Client: The target is an HPr family phosphocarrier protein from Clostridia: MVTEKFTVKNEQGLHMRPAGVLSKAAAKYPCEVKLNVGDKQINAKSIMMIIGGCIKCGMEVEVVCNGEQETECLAELKELFLSGFGE

The starting nanobody, numbered sequentially like the target, is: EVQLVESGGGLVQPGGSLRLSCAASGFTDDDYLDSWVRQAPGKGLEWVSYILESLGIINYADSVKGRFTISRDNSKNTLYLQMNSLRAEDTASYYCARTSDAGKGIPVWGQGTLVTVSS

A model of the two together, with the target as the first chain:
């Protein structure tokens, strides 16, 4: 299990496009991928759960990768958070 | 005013097929997350399929993979669900839903169309 916290840079938060980019990237990996945001735990492989999480600009998100390729998964998701998901 | 209207539901025998349609009107965004959701009698909502064309995302619930196909005709502003090899457990009300950034991530829902799979 590997974890790291990121702050959401996107002005509109993890709206439809960044939620799609995040879920698509997470789905490539066999490990479990969760987002901890406040008291919520969100399946990062589900665009619907990410959008429903109402994750806004400035919120802190803990990414948890657990299983096969967990380190590679976290590294890719880190780059996405740091780049604002291409926005 | 935005609106989604489902059609194409009905009574069908096991092994049969139906094509559901969802006509959209009044939407002004250029990108949408469109989905089909079903509710079997006495059960909760189950996501069946969704599509976000701009990112090449199409997904299906395991229970319908290989049997159902989601598609969209942008010239008609219509979302489709082709349902093949239908089973009794597919009996449900089927709803389309559309999420857009202009709607701030809040989905717009249709009224639903009933699919009954029975001998």
């Amino acid at each position: 299990m590997v974890t790291e916290k990121f702050t959401v840079k996107n002005e509109q938060g993890l709206h439809m496009r960044p939620a799609g980019v995040l879920s698509k990237a997470a789905a490539k990996y066999p490990c479990e991928v969760k987002l901890n945001v406040g008291d919520k735990q969100i399946n990062a492989k589900s665009i619907m759960m990410i959008i429903g999480g109402c994750i806004k600009c400035g919120m802190e998100v803990e990414v948890v990768c657990n299983g096969e390729q967990e380190t590679e998964c976290l590294a890719e998701l880190k780059e996405l958070f740091l780049s604002g998901f291409g926005e | 005013e935005v609106q989604l209207v489902e059609s194409g539901g009905g009574l069908v025998q096991p092994g049969g097929s139906l094509r559901l349609s969802c006509a959209a009107s009044g939407f002004t965004d250029d990108d949408y997350l469109d989905s089909w959701v079903r509710q079997a009698p006495g059960k909760g909502l189950e996501w069946v399929s969704y599509i976000l064309e701009s990112l090449g995302i199409i997904n299906y619930a395991d229970s319908v993979k290989g049997r159902f196909t989601i598609s969209r005709d942008n010239s008609k502003n219509t979302l489709y669900l082709q349902m093949n090899s239908l089973r009794a457990e597919d009996t449900a009300s089927y709803y389309c839903a559309r999420t857009s950034d202009a709607g701030k991530g809040i989905p717009v829902w249709g009224q639903g169309t009933l699919v009954t799979v029975s001998s």

Consultant: Every structure and every verdict on binding here comes from computation, not measurement.

Client: The first trial changes the binder's Ile57 to Lys and Asp101 to Phe. In CDR2, Ile57 rests on target Gly20 and Lys24. In CDR3, Asp101 hydrogen-bonds to target His15 and the Met16 backbone. What happens?

Consultant: The pair is predicted to diminish binding sharply, leaving no reliable pose. Phenylalanine cannot make those side-chain hydrogen bonds, and lysine may repel target Lys24, but their effects cannot be separated.

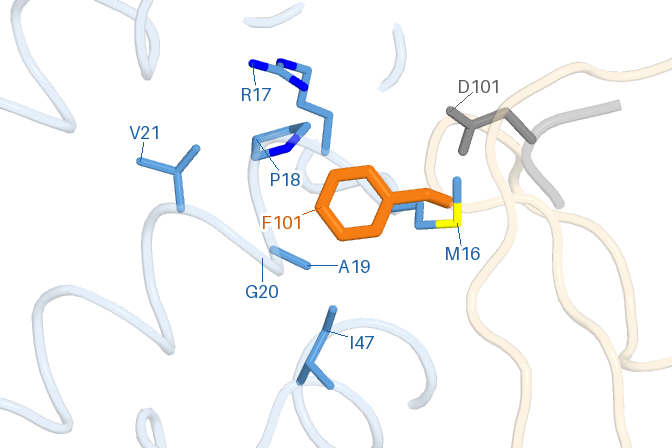
Asp101 to Phe, overlaid on the earlier pose near target Met16 and Arg17, with the old side chain gray, the new one orange and target residues blue. In every panel, a dashed line is a polar contact in that particular model; only those that persist from model to model count as bonds in the text.

Client: What about Tyr32 to Trp in CDR1 with Gly105 to Ala in CDR3? The old residues just graze target Met16 and Ile51, respectively.

Consultant: That is a poorer predicted binder. Trp32 still only brushes Met16, Ala105 has no lasting contact, and binder Ile57 loses target Lys24. The added bulk apparently buys no packing.

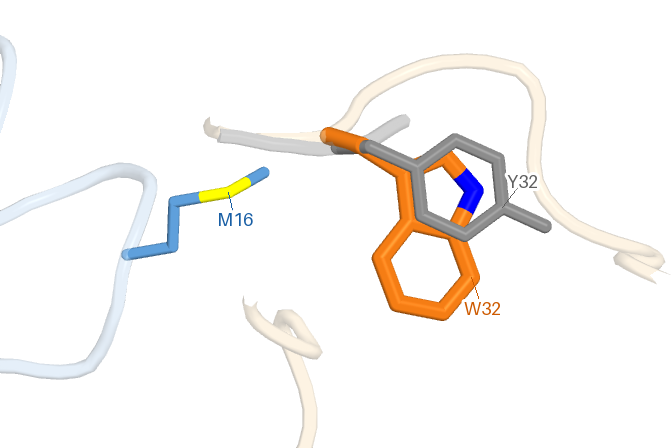
Tyr32 to Trp beside target Met16.

Client: Binder Leu33, in CDR1, lies against target Met16, Ile47 and Met48. How does Leu33 to Lys fare?

Consultant: It is predicted to be strongly deleterious, with no dependable placement of the binder. Those three helical residues form a hydrophobic patch, where burying a charge is probably costly.

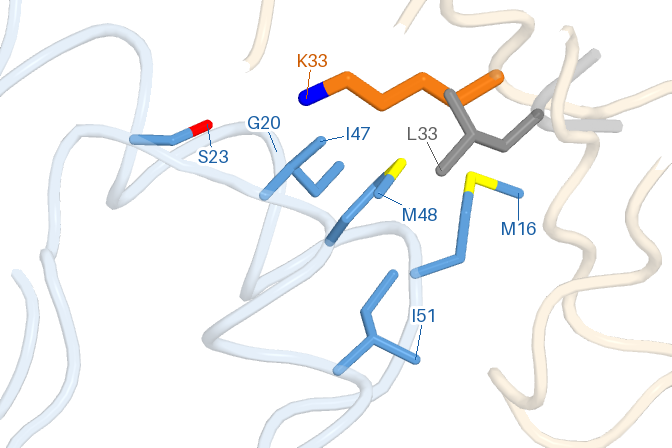
Leu33 to Lys among target Met16, Ile47 and Met48.

Client: And Asp31 to Trp with Ser35 to Met, both in CDR1? Asp31 leans on target Met16, while Ser35 scarcely reaches target Met48.

Consultant: Together they make a far poorer predicted binder, without a convincing pose. Both side chains grow, so either might crowd the interface or disturb the binder itself.

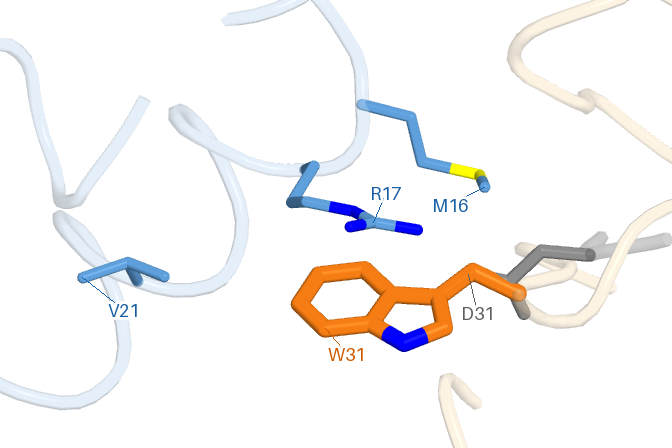
Asp31 to Trp near target Met16, Arg17 and Val21.

Client: In CDR2, Ser54 lightly touches target Arg17. What comes of Ser54 to Leu?

Consultant: The edit is predicted to diminish binding, and the pose becomes uncertain. A small polar residue may suit this spot beside a charged arginine better than a bulky, oily one.

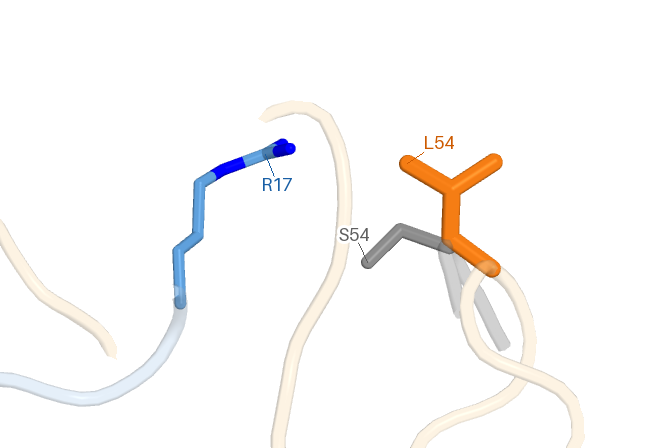
Ser54 to Leu next to target Arg17.

Client: Its neighbor Leu55 covers target Arg17, Gly20 and Val21, and its backbone hydrogen-bonds to target Lys24. What does Leu55 to Gly do?

Consultant: It is predicted to be highly deleterious, and no trustworthy pose emerges. Target Gly20 has no side chain, leaving a shallow spot on the helix that leucine seems to fill. Glycine would leave it empty and loosen the binder's loop.

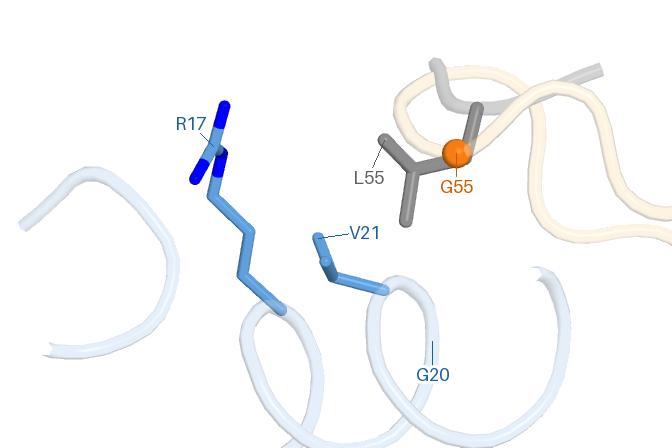
Leu55 to Gly opposite target Arg17, Gly20 and Val21.

Client: How about Gly105 to Leu, at the CDR3 position that grazes target Ile51?

Consultant: This is predicted to boost binding, and it becomes the template, the design that further edits build on. Leu105 packs against target His15, Met16 and Ile51, probably covering nonpolar surface that alanine was too short to reach. In exchange, binder Leu33 and Leu52 lose their packing on Met16, and binder Thr99 its packing on Ile51.

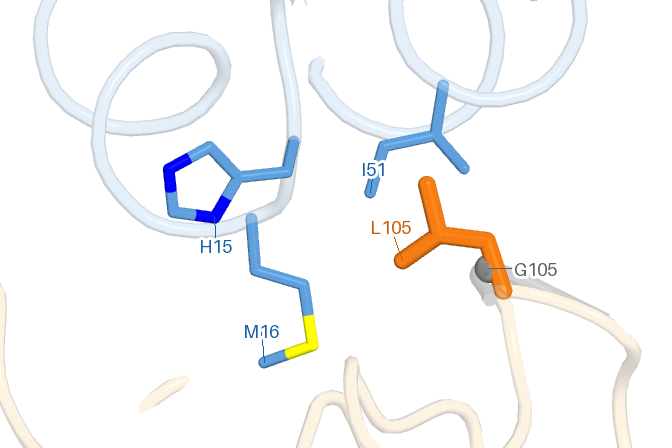
Gly105 to Leu with target His15, Met16 and Ile51.

Client: Next come Glu53 to Asp in CDR2 and Gly103 to Leu in CDR3. Neither old residue keeps any contact with the target.

Consultant: The combination is predicted to be deleterious. Neither new residue engages the target, although binder Leu52 regains target Met16. The contacts don't explain the decline.

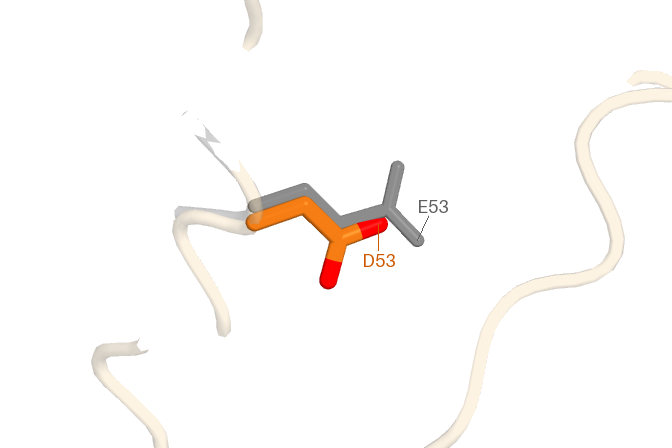
Glu53 to Asp, with no target residue close enough to show.

Client: What of Leu52 to Met with Lys104 to Gly? In the template, CDR2's Leu52 only skims target Met16 and Ile47, and CDR3's Lys104 has no steady partner.

Consultant: This is a better predicted binder, so both edits join the template. Met52 settles against target Met16, binder Asp31 stops packing there, and Gly104 stays clear of the target. Flexible methionine may fit better than branched leucine, or glycine may ease the loop's turn. Neither edit can take the credit alone.

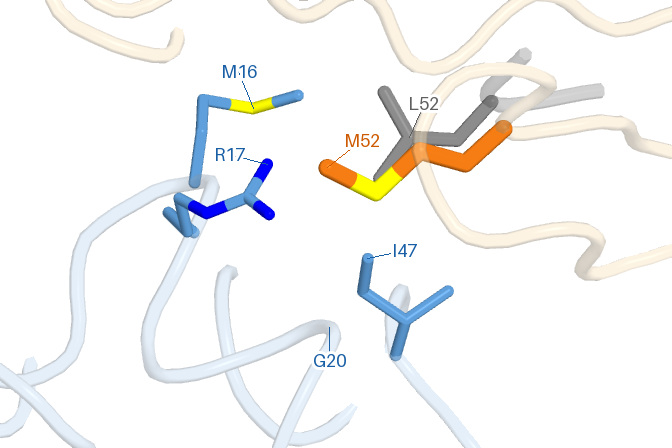
Leu52 to Met near target Met16, Arg17, Gly20 and Ile47.

Client: Thr99, in CDR3, now just brushes target Met16. What about Thr99 to Leu?

Consultant: It is predicted to diminish binding greatly. Leu99 reaches target Met48, but the binder's framework residue Trp47 loses its hold on that same methionine. The new contact seems to displace an established one.

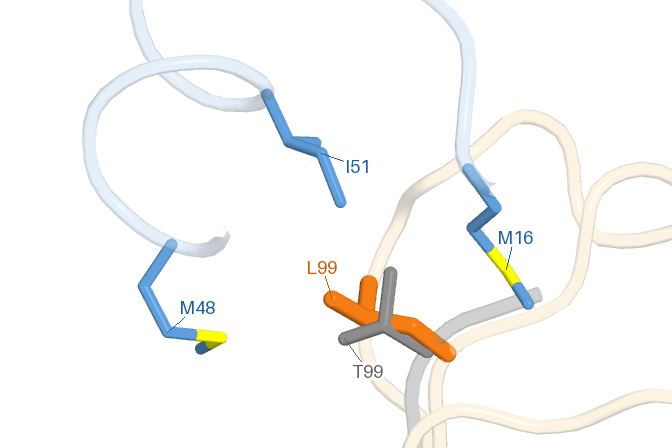
Thr99 to Leu near target Met16, Met48 and Ile51.

Client: Suppose we combine Tyr50 to Ala with Ser100 to Ala. Tyr50, in CDR2, presses on target Ile47 and Met48, while Ser100, in CDR3, hardly touches target Met16.

Consultant: The result is a much poorer predicted binder. Ala50 keeps only Met48, and Ala100 still grazes Met16. Binder Leu33 trades Met48 for Met16, and binder Ile57 and Asn59 pick up target Ile47. Meanwhile, binder Asp101 loses its packing on target His15 and its bond to the Met16 backbone. Removing the ring plausibly lets the interface shift, though Ala100 may contribute.

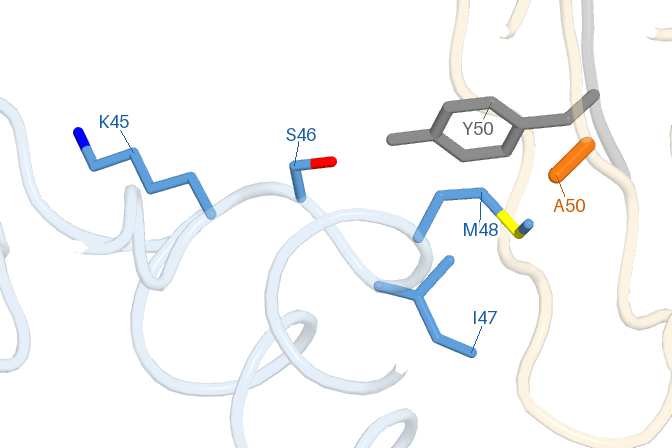
Tyr50 to Ala facing target Lys45, Ser46, Ile47 and Met48.

Client: And Leu55 to Tyr with Thr99 to Val? Leu55 sits on target Gly20 and Val21 with its backbone bonded to target Lys24, and Thr99 skims target Met16.

Consultant: They are predicted to be severely deleterious, with no credible pose. Tyrosine may be too large for the shallow spot on the helix, or position 99 may need threonine's hydroxyl, which both valine and leucine lack.

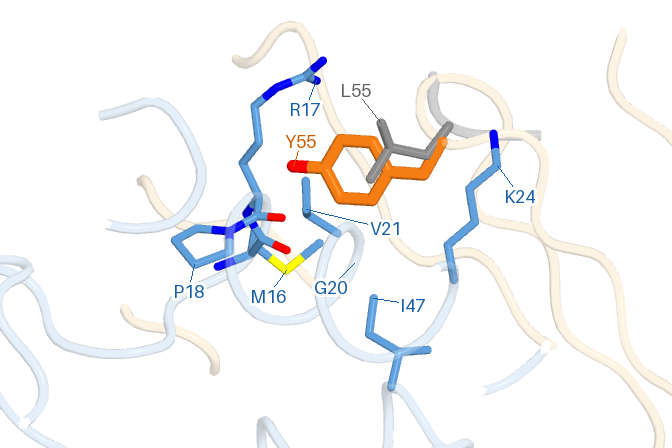
Leu55 to Tyr, overlaid on the earlier pose near target Arg17, Gly20, Val21 and Lys24.

Client: What happens with Ile57 to Arg, where the isoleucine rests on target Gly20 and Lys24?

Consultant: Arginine is predicted to diminish binding steeply, and the pose is unresolved. As with the earlier lysine, a positive charge near target Lys24 probably replaces useful nonpolar packing with repulsion. This time no second edit clouds the result.

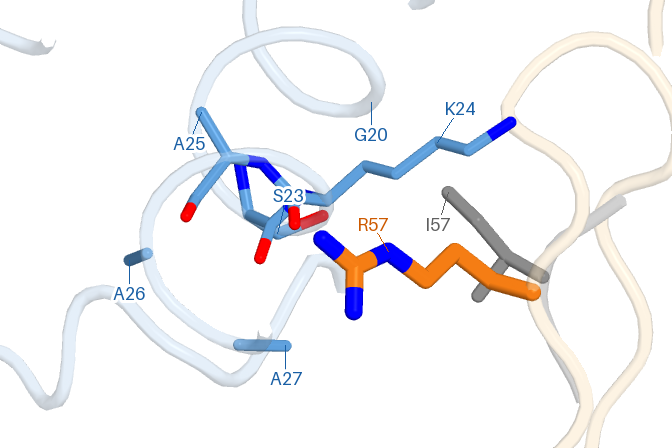
Ile57 to Arg, overlaid on the earlier pose near target Gly20, Ser23 and Lys24.

Client: In the current template, binder Asp31 forms a salt bridge with target Arg17. How does Asp31 to Leu do?

Consultant: It is predicted to be neutral, so the template keeps aspartate. Leu31 packs along Arg17, and binder Met52 gains target Ile47. That packing may offset the lost salt bridge, since arginine offers a hydrocarbon stem as well as a charged tip.

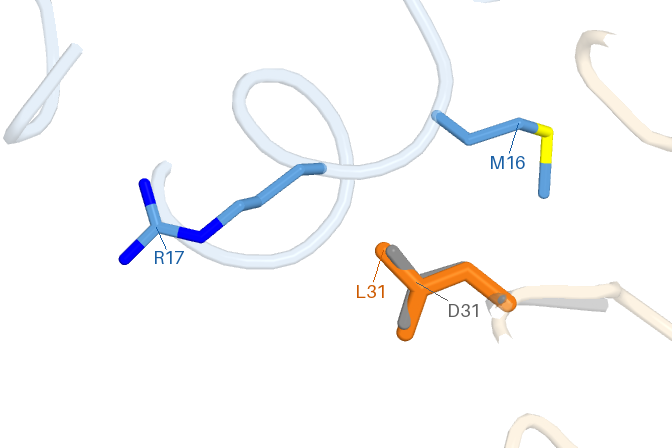
Asp31 to Leu beside target Met16 and Arg17.

Client: Consider Leu33 to Thr with Thr99 to Arg. Leu33 now contacts target Ile47 and Met48, and Thr99 lightly meets target Met16.

Consultant: That gives a far poorer predicted binder, which cannot be placed reliably. Threonine offers the hydrophobic patch less surface, and arginine brings bulk and charge close to it. Either could be responsible.

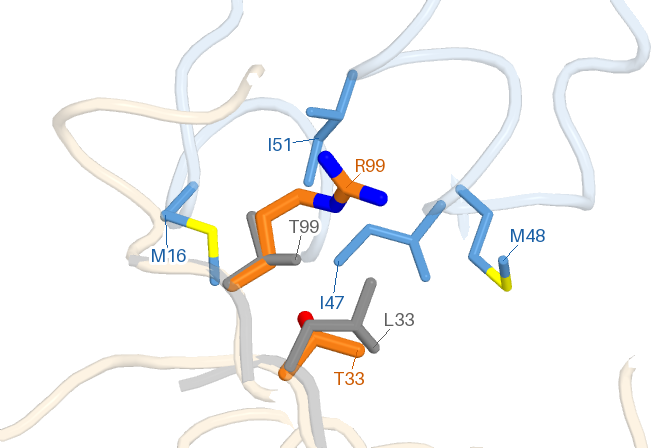
Leu33 to Thr and Thr99 to Arg, overlaid on the earlier pose near target Met16, Ile47, Met48 and Ile51.

Client: Binder Gly104 makes no lasting target contact. What about Gly104 to Pro?

Consultant: Proline is predicted to be very deleterious. It stays off the target too, but binder Leu105 loses target Met16, despite new hydrogen bonds from binder Ser54 to target Arg17 and from binder Asp101 to that arginine's backbone. Proline's rigid ring probably reshapes CDR3 in a way that neither lysine nor glycine does.

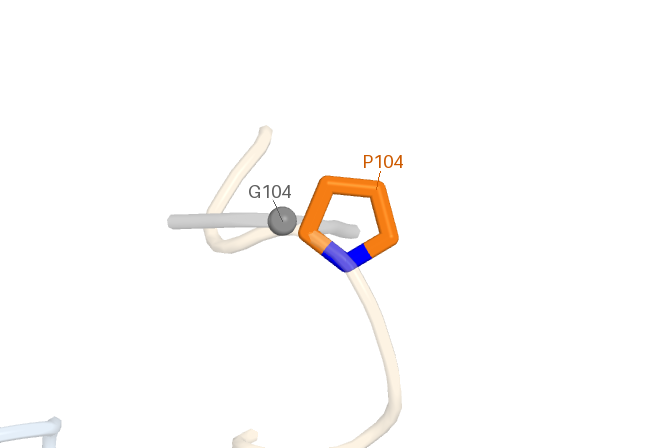
Gly104 to Pro, with no target residue within range.

Client: How does Leu33 to Ser fare, given the leucine's packing on target Ile47 and Met48?

Consultant: It is predicted to diminish binding. Ser33 merely grazes target Met16, Ile47 and Met48, and a new hydrogen bond from binder Tyr50 to the Ile47 backbone does not make up for it. With the lysine and threonine trials, this suggests the patch prefers a sizeable nonpolar partner.

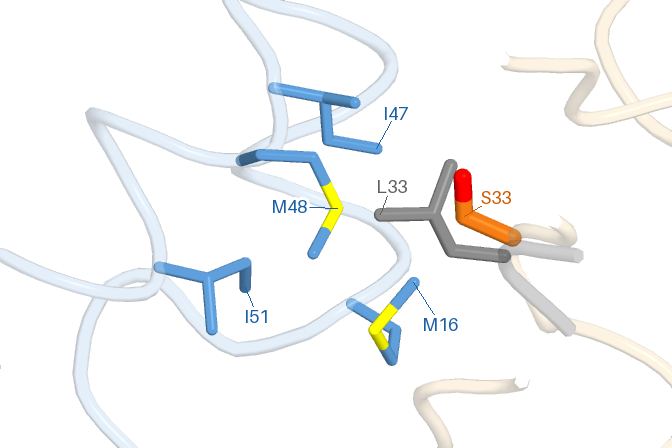
Leu33 to Ser facing target Met16, Ile47, Met48 and Ile51.

Client: And Asp31 to Phe, at the salt bridge with target Arg17?

Consultant: This is a much poorer predicted binder, with no settled pose. Leucine is tolerated here, so losing the charge is unlikely to be the whole reason. A rigid aromatic ring may not fit, which would also agree with the trial containing Trp31.

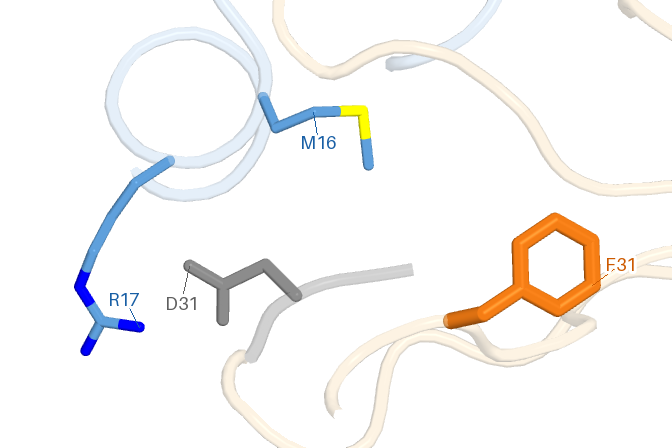
Asp31 to Phe, overlaid on the earlier pose beside target Met16 and Arg17.

Client: In CDR3, Ala102 has no steady contact with the target. What does Ala102 to Ser do?

Consultant: It is predicted to be beneficial and enters the template. Ser102 does not engage the target either, so contacts offer no explanation. Its hydroxyl might suit a solvent-exposed spot or steady the loop beside binder Asp101.

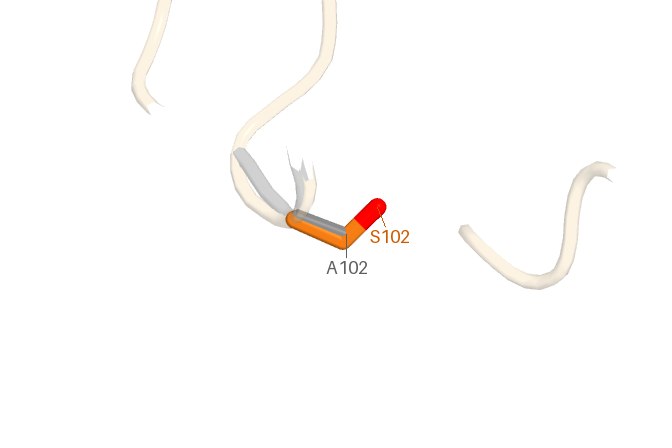
Ala102 to Ser, with no target residue near enough to appear.

Client: Which design comes out best overall?

Consultant: The one carrying Leu52 to Met, Ala102 to Ser, Lys104 to Gly and Gly105 to Leu. It is a far better predicted binder than the start, with a confidently modelled interface.

Its sequence is: EVQLVESGGGLVQPGGSLRLSCAASGFTDDDYLDSWVRQAPGKGLEWVSYIMESLGIINYADSVKGRFTISRDNSKNTLYLQMNSLRAEDTASYYCARTSDSGGLIPVWGQGTLVTVSS

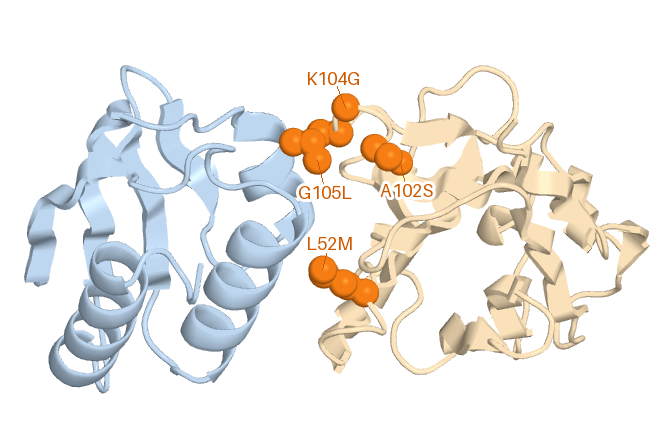
The final complex, with the target pale blue, the binder pale orange and side chains that differ from the start as orange spheres.

Client: So what does this target want from a binder?

Consultant: The predictions favor well-fitted nonpolar cover for its Met16, Ile47, Met48 and Ile51. Binder Leu33 and Tyr50 cover Ile47 and Met48, with Trp47 also on Met48. Met52 meets Met16, and Leu105 spans His15, Met16 and Ile51. Around target Gly20, Val21 and Lys24, they favor medium aliphatic side chains, as in binder Leu55 and Ile57.

Among polar contacts, the favored design keeps binder Asp101 bonded to target His15 and the Met16 backbone. Binder Asp31 pairs with target Arg17, though leucine serves about equally. Small polar residues are preferred at binder positions 54, 99 and 102.

The predictions argue against charged or small polar residues at binder position 33, positive charge at 57, aromatic rings at 31, extra bulk at 99 and proline at 104. They also disfavor stripping the side chain at 55 and, less certainly, at 50. A new contact seems to help only when the surrounding interface stays largely in place.